The target is the eukaryotic small ribosomal subunit protein uS10.

Target sequence: MAFKDTGKTPVEPEVAIHRIRITLTSRNVKSLEKVCADLIRGAKEKNLKVKGPVRMPTKTLRITTGKTPCGEGSKTWDRFQMRIHKRLIDLHSPSEIVKQITSISIEPGVEVEVTIADA

Starting binder: PKISQRQYARINDRGDKLIERLVKEHGLSEDQRYALLEKLDDIMTYVAENLLPGYDPNKPPDFDFDYDQ

The predicted pose of the binder on its target:
């Protein structure tokens, strides 16, 4: 930036603070709890205001493999259940810092989505 | 009977704290801890689907910093 006429050089060097929601989704509760703990620890190490994790309803997908009903009234069905666990973490942070935190905390099987709630 | 999103978050937080206390006080294993956390997920699912007005899995929830305390 060229040195300019007002005598003050840098224009707004500050970083905007956003309200950010991190949504974590996984089939594996152990991995999900680990990533949540890592994110919260990372946020606290960077002196960010953090809330959570808050549980969202677990989605249950039922996949019933068809079997011929045996006899009367008795039901012997093979059922697959896939449970999708979800957590929310809310932060007040610059978006760049959140990208750093989420990049370090990535674990296979855990989907991380960052939503900026700022207007 | 309905609850607010703030009460939902509070119930969730208190459930997490209870599980942590049980694990610590009784020396529960990691497997037992995760089993309890999964049961809490089931409880919170029931609460959301039956007691939380306007629950819609397609809309973002209004869980916010003001649900703390």
């Amino acid at each position: 930036m060229a040195f300019k006429d007002t005598g003050k050089t840098p224009v707004e060097p500050e970083v905007a603070i956003h309200r950010i929601r991190i949504t974590l989704t996984s089939r594996n509760v152990k991995s999900l709890e680990k990533v949540c703990a890592d994110l919260i620890r990372g946020a606290k190490e960077k002196n960010l205001k953090v809330k959570g994790p808050v549980r969202m309803p677990t989605k249950t997908l039922r996949i019933t493999t068809g079997k011929t009903p045996c006899g009367e009234g008795s039901k012997t069905w093979d059922r697959f259940q896939m449970r999708i666990h979800k957590r929310l973490i809310d932060l007040h942070s610059p978006s760049e810092i959140v990208k750093q935190i989420t990049s370090i905390s990535i674990e296979p099987g855990v989907e991380v989505e960052v939503t900026i709630a700022d207007a | 009977p309905k609850i607010s999103q703030r009460q939902y978050a509070r119930i969730n937080d208190r459930g997490d704290k209870l599980i942590e206390r049980l694990v610590k006080e009784h020396g529960l294993s990691e497997d037992q801890r995760y089993a309890l956390l999964e049961k809490l997920d089931d409880i919170m699912t029931y609460v959301a689907e039956n007691l939380l007005p306007g629950y819609d899995p397609n809309k973002p929830p209004d869980f916010d910093f003001d649900y703390d305390q």

All structures and outcomes here were computed by structure prediction, and none was measured in an experiment.

## Trial 1: Y34V

Relative to the starting design, the first baseline, Y34V was predicted to bind about the same. On the binder's second helix, Y34 had packed against target K30 and E33. Valine kept only K30, which binder E30 now also touched, so the ring seemed dispensable. The edit was not kept.

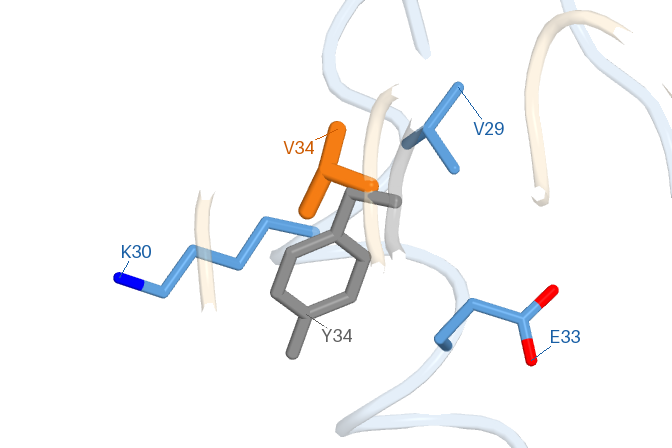
Y34V beside target V29, K30 and E33, with the old side chain gray, the new one orange and target residues blue. Each close-up shows one of several predicted models, with close polar atoms joined by dashes; the text goes by what most predictions agree on, which may be fewer bonds.

## Trial 2: N12W

With N12W in place, predicted binding was far worse than the baseline's. In the first helix, N12 had packed against target V54 and R55 and hydrogen-bonded to the R55 backbone. Tryptophan left no reliable model of the complex, perhaps because it was too bulky so close to the target strand.

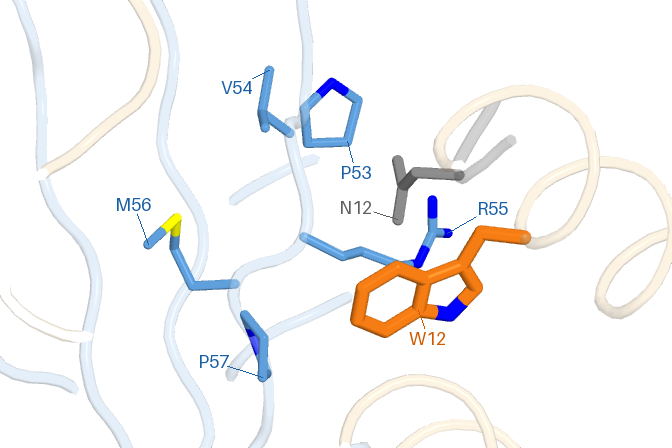
N12W with target residues P53 through P57.

## Trial 3: N12S

The short version for N12S: better predicted binding. Serine kept the V54 contact and the hydrogen bond to the target's R55 backbone, but stopped packing against R55. Binder A9 now reached V54, and the binder's D62 backbone bonded to target R21. A smaller polar side chain may have let the helix settle closer. This became the baseline.

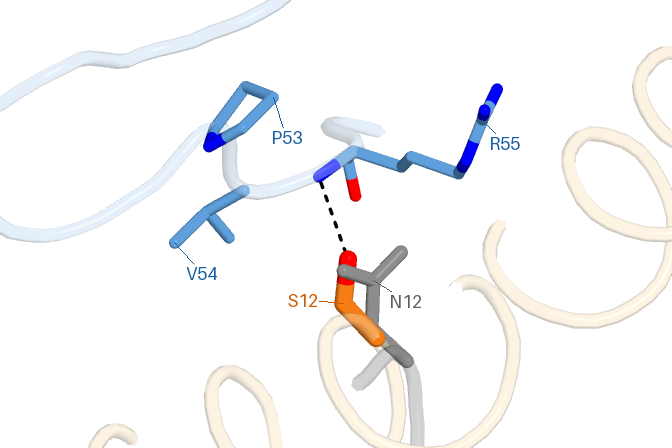
N12S with target P53, V54 and R55.

## Trial 4: D42E and M44Y

In silico, D42E with M44Y sharply lowered the predicted affinity. In the second helix, D42 had formed a salt bridge with target R83, which the longer glutamate only grazed. Tyrosine packed against target R55 as methionine had, while binder A9 and E38 lost contacts. Neither edit could be blamed individually.

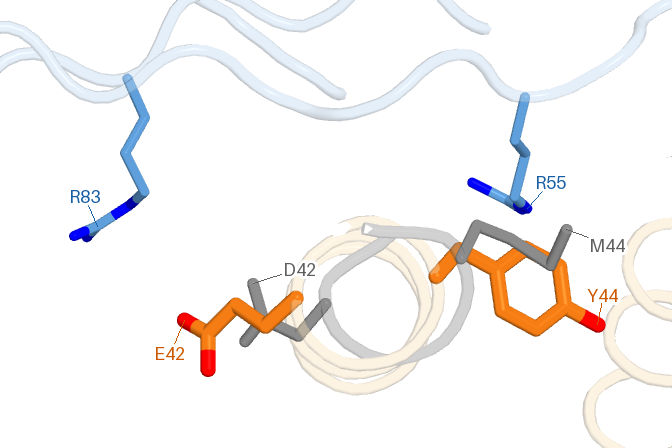
D42E and M44Y with target R55 and R83.

## Trial 5: L37R and F63W

Compared with the baseline, L37R with F63W was predicted to bind worse. Arginine kept leucine's contact with target E33 but brought a positive charge near target R55. In the binder's loop, tryptophan added target I20 to the R21 and A117 contacts. Binder Y8 and A9 lost target V54, and S12 traded its bond to the R55 backbone for another R55 hydrogen bond. Repulsion and extra bulk were both plausible causes.

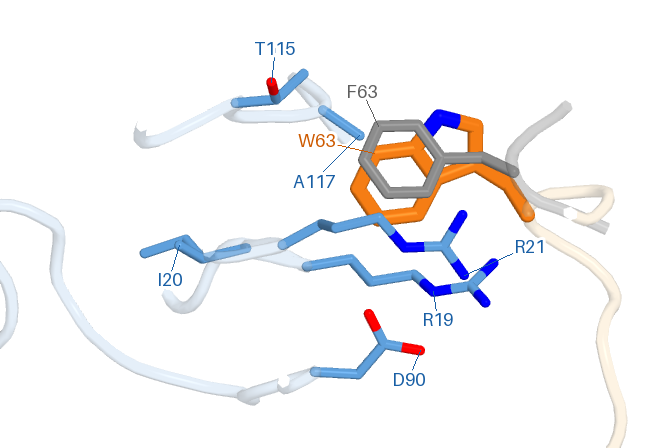
F63W with target R19, I20, R21, D90 and A117.

## Trial 6: S12W and F65Q

With S12W and F65Q, the modelled binder engaged the target far less well than the baseline. S12 had bonded to the target's R55 backbone and loop residue F65 had packed against target R21, but now no trustworthy pose emerged. Tryptophan at 12 had done this alone, so little could be learned about glutamine.

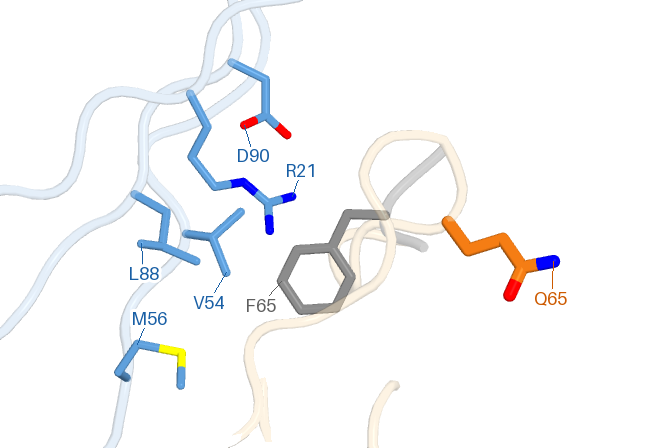
F65Q with target R21, V54, M56, L88 and D90.

## Trial 7: D41Y

For D41Y, the verdict was worse predicted binding. In the second helix, D41 had salt-bridged target R55 and R87 and hydrogen-bonded to H85. Tyrosine packed against all three and V29, and bonded to target E33. Binder D16 picked up R87, but the new contacts apparently fell short of replacing a carboxylate between two arginines.

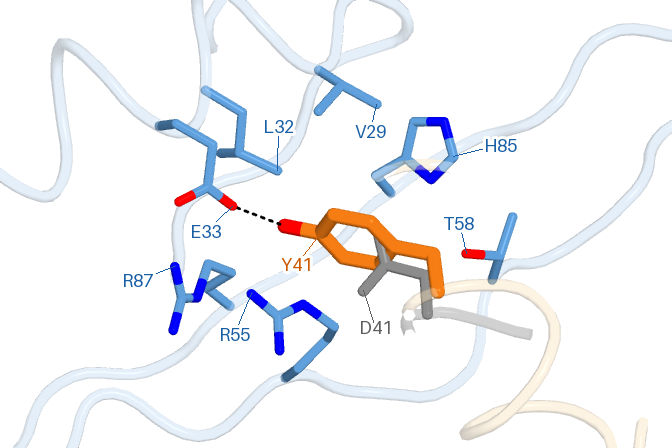
D41Y with target V29, E33, R55, H85 and R87.

## Trial 8: D41S and F63P

D41S with F63P was computed to lower affinity greatly. Serine replaced both salt bridges and the H85 bond with a hydrogen bond to target R55. Proline exchanged packing against target R21 and A117 for M56 and L88, and made a backbone bond to R21. This pair alone could not separate lost charge from a reshaped loop.

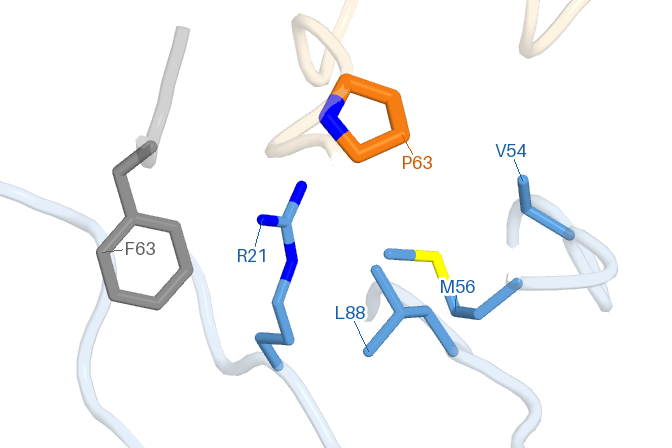
F63P with target R21, V54, M56 and L88, the old binder overlaid on the new pose.

## Trial 9: D41S

Against the baseline, D41S alone was expected to bind far worse. Serine again bonded only to target R55, and binder E38 lost target H85. This edit was therefore enough for a large loss without proline. Serine offered neither aspartate's charge nor tyrosine's broad packing, which may explain why it fared worst of the three.

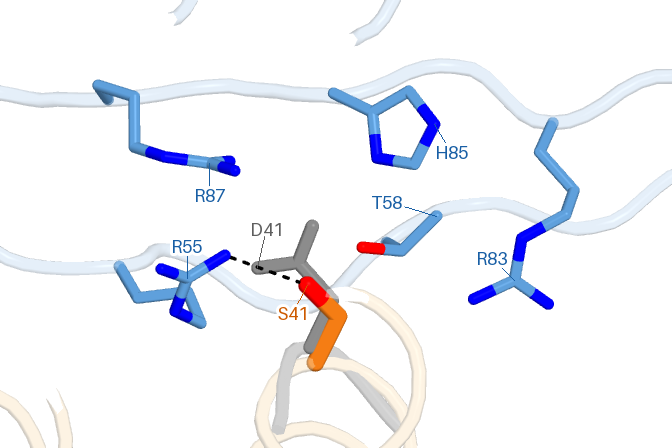
D41S with target R55, R83, H85 and R87.

## Trial 10: D16E and Y34H

With D16E and Y34H in place, predicted engagement fell below the baseline's. Glutamate kept the first helix's salt bridge to target R55 but came near the similarly charged target E33. Histidine preserved tyrosine's K30 and E33 contacts, while the binder's D62 backbone lost target R21. Repulsion was a reasonable suspect, though D16E was not tested alone.

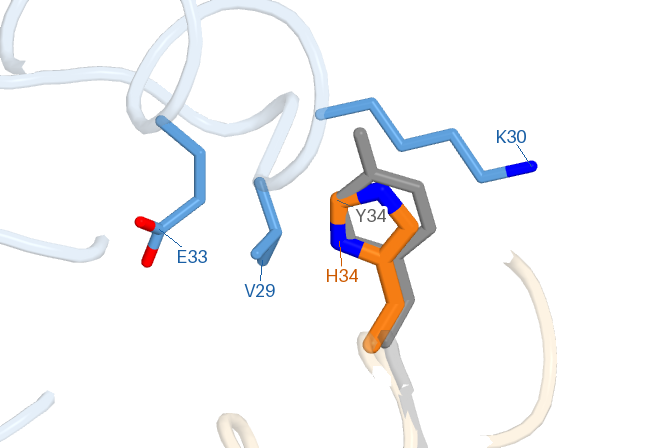
Y34H with target V29, K30 and E33.

## Trial 11: P61I and D64E

In short, P61I with D64E was predicted to improve binding. In the loop, isoleucine packed against target M56 and P57, where proline had touched M56 and L88. D64 had lacked a stable contact, but E64 made a backbone hydrogen bond to target R21. Binder F63 took up a similar bond as D62 lost its own, and F65 bonded through its backbone to target K51. The loop seemed to have shifted into a better fit, though neither edit could take sole credit. Both joined N12S in the baseline.

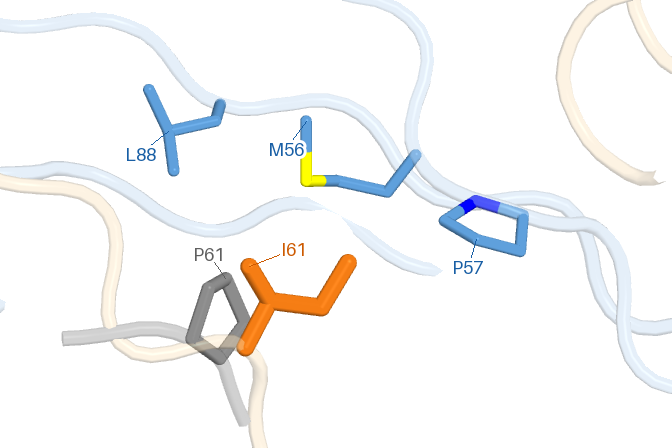
P61I with target M56, P57 and L88.

## Trial 12: E38S and F65E

In silico, E38S with F65E severely weakened the predicted binding. In the second helix, E38 had salt-bridged target R83 and packed against H85, both of which serine merely brushed. F65 had packed against target R19, I20 and D90, whereas glutamate held no lasting contact. Binder E64 also lost its R21 bond. Either edit could have driven the loss.

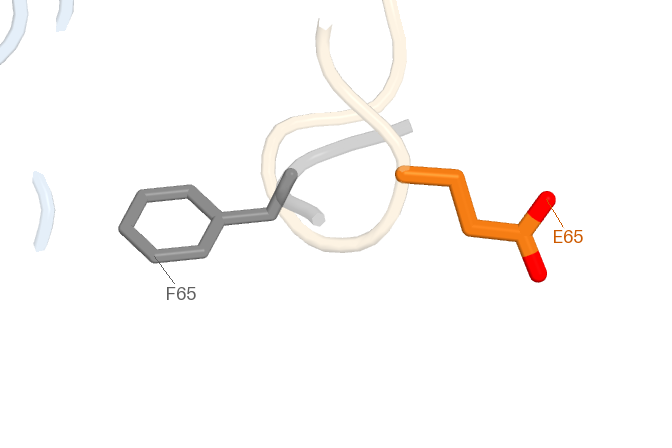
F65E, with the old binder overlaid on the new pose and no target residue near enough to draw.

## Trial 13: L40V and F65L

Relative to the baseline, L40V with F65L was predicted to bind far worse. Valine, in the second helix, still packed against target R55, but leucine kept only target D90 among F65's partners. The binder's E64 bond to target R21 and D68 salt bridge to target K51 disappeared. This suggested that the aromatic ring held the loop in place, although L40V could have contributed.

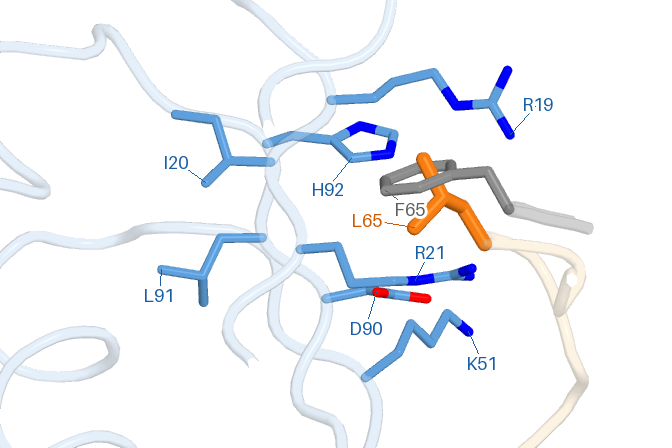
F65L with target R19, I20, R21, K51 and D90.

## Trial 14: A9G

With A9G, the target was predicted to be held less well than by the baseline. Alanine's methyl group had rested on target V54, which glycine scarcely reached. Binder E64, F65 and Y67 lost contacts too. Removing the methyl may have cost both packing and stability in the first helix, since glycine favors helices poorly.

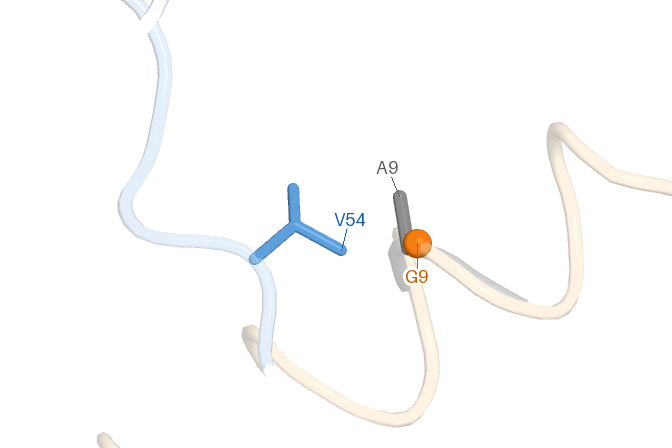
A9G with target V54.

## Trial 15: L37Y

The short version for L37Y: likely no change in predicted binding. Tyrosine kept leucine's packing against target E33 and added R55. The position apparently had room for a ring but gained little from it, and leucine stayed.

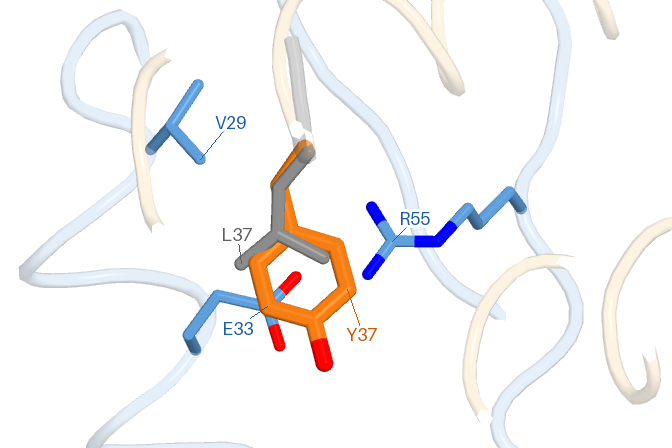
L37Y with target V29, E33 and R55.

## Trial 16: D42N

D42N left the computed affinity about the same. The salt bridge to target R83 became a hydrogen bond, suggesting that a polar group of aspartate's length sufficed without the charge. The baseline kept D42.

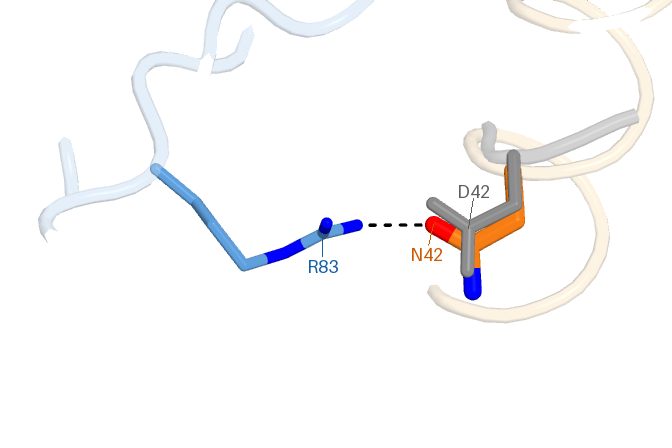
D42N with target R83.

## Trial 17: S12A and D42A

Next to the baseline, S12A with D42A was expected to bind worse. The alanines made neither the bond to the target's R55 backbone nor the salt bridge to R83. Binder Y8 and A9 also lost target V54, and E38 lost its R83 salt bridge. Each edit's share remained unresolved.

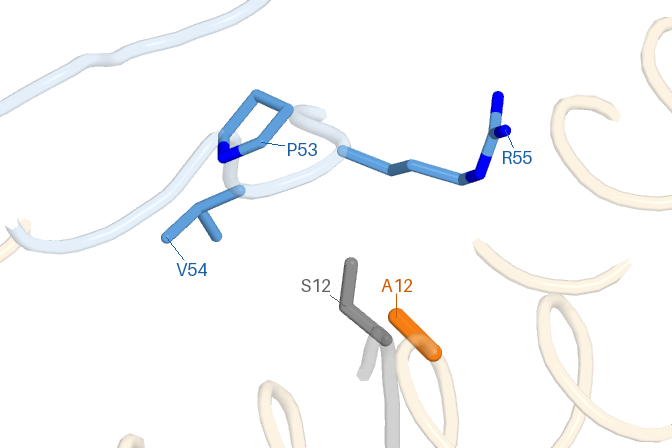
S12A with target P53, V54 and R55.

## Trial 18: D41Y

With D41Y on the newer baseline, modelled engagement was about as good as without it. Tyrosine gave up both salt bridges but hydrogen-bonded to target R55 and packed against R55 and H85. Binder D16 again picked up target R87, and binder R33 paired with target E33. The contacts did not clearly explain why the earlier penalty vanished. D41 was retained.

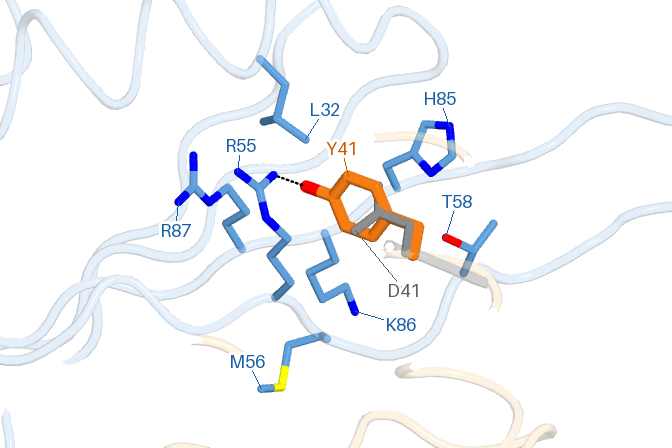
D41Y with target R55, T58, H85 and R87.

## Trial 19: S12N and L37Y

For S12N with L37Y, the outlook was worse predicted binding. Asparagine kept the bond to the target's R55 backbone, and both new side chains added packing against R55, but binder A9 lost target V54. Since L37Y alone had been neutral, asparagine was the likelier cause, consistent with trial 3.

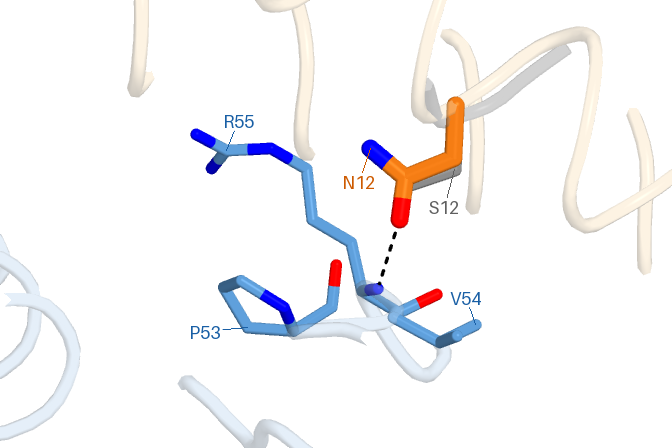
S12N with target P53, V54 and R55.

## The final design

The best design carried N12S, P61I and D64E. It had a confidently modelled interface and was predicted to bind far better than the start.

Final binder: PKISQRQYARISDRGDKLIERLVKEHGLSEDQRYALLEKLDDIMTYVAENLLPGYDPNKPIDFEFDYDQ

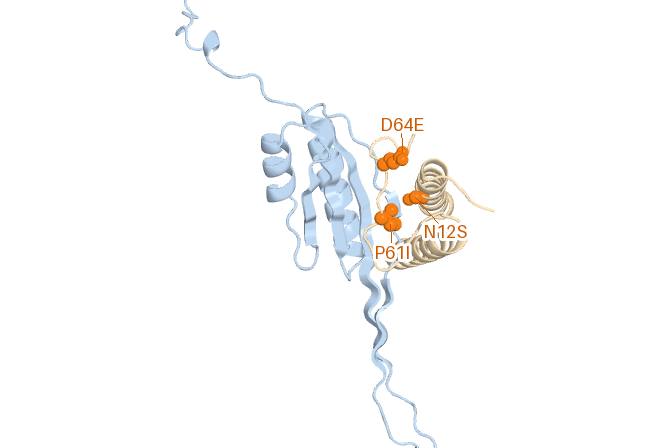
The whole complex, with the target pale blue, the binder pale orange and the changed side chains as orange spheres.

## What the target wants

Along the target's V54–R55 strand, the predictions favored small binder residues: alanine at 9 for packing, and serine at 12 for a hydrogen bond to the backbone. Glycine at 9 and asparagine or especially tryptophan at 12 were best avoided.

The target's basic patch of R55, R83 and R87 was met by binder D16, E38, D41 and D42. Aspartate was the most dependable choice at 41, where serine was costly and tyrosine depended on context. Position 42 accepted asparagine, while 34 tolerated valine and 37 tyrosine. Designs that put like charges near target R55 or E33 fared worse, though always with a second edit present.

In the binder's loop, the predictions favored I61 and E64 together, with backbone bonds to target R21 and K51 and phenylalanine at 65 against target R19, I20 and D90. Every design that replaced F65 did far worse, so although it was never changed alone, keeping that ring was the safer choice.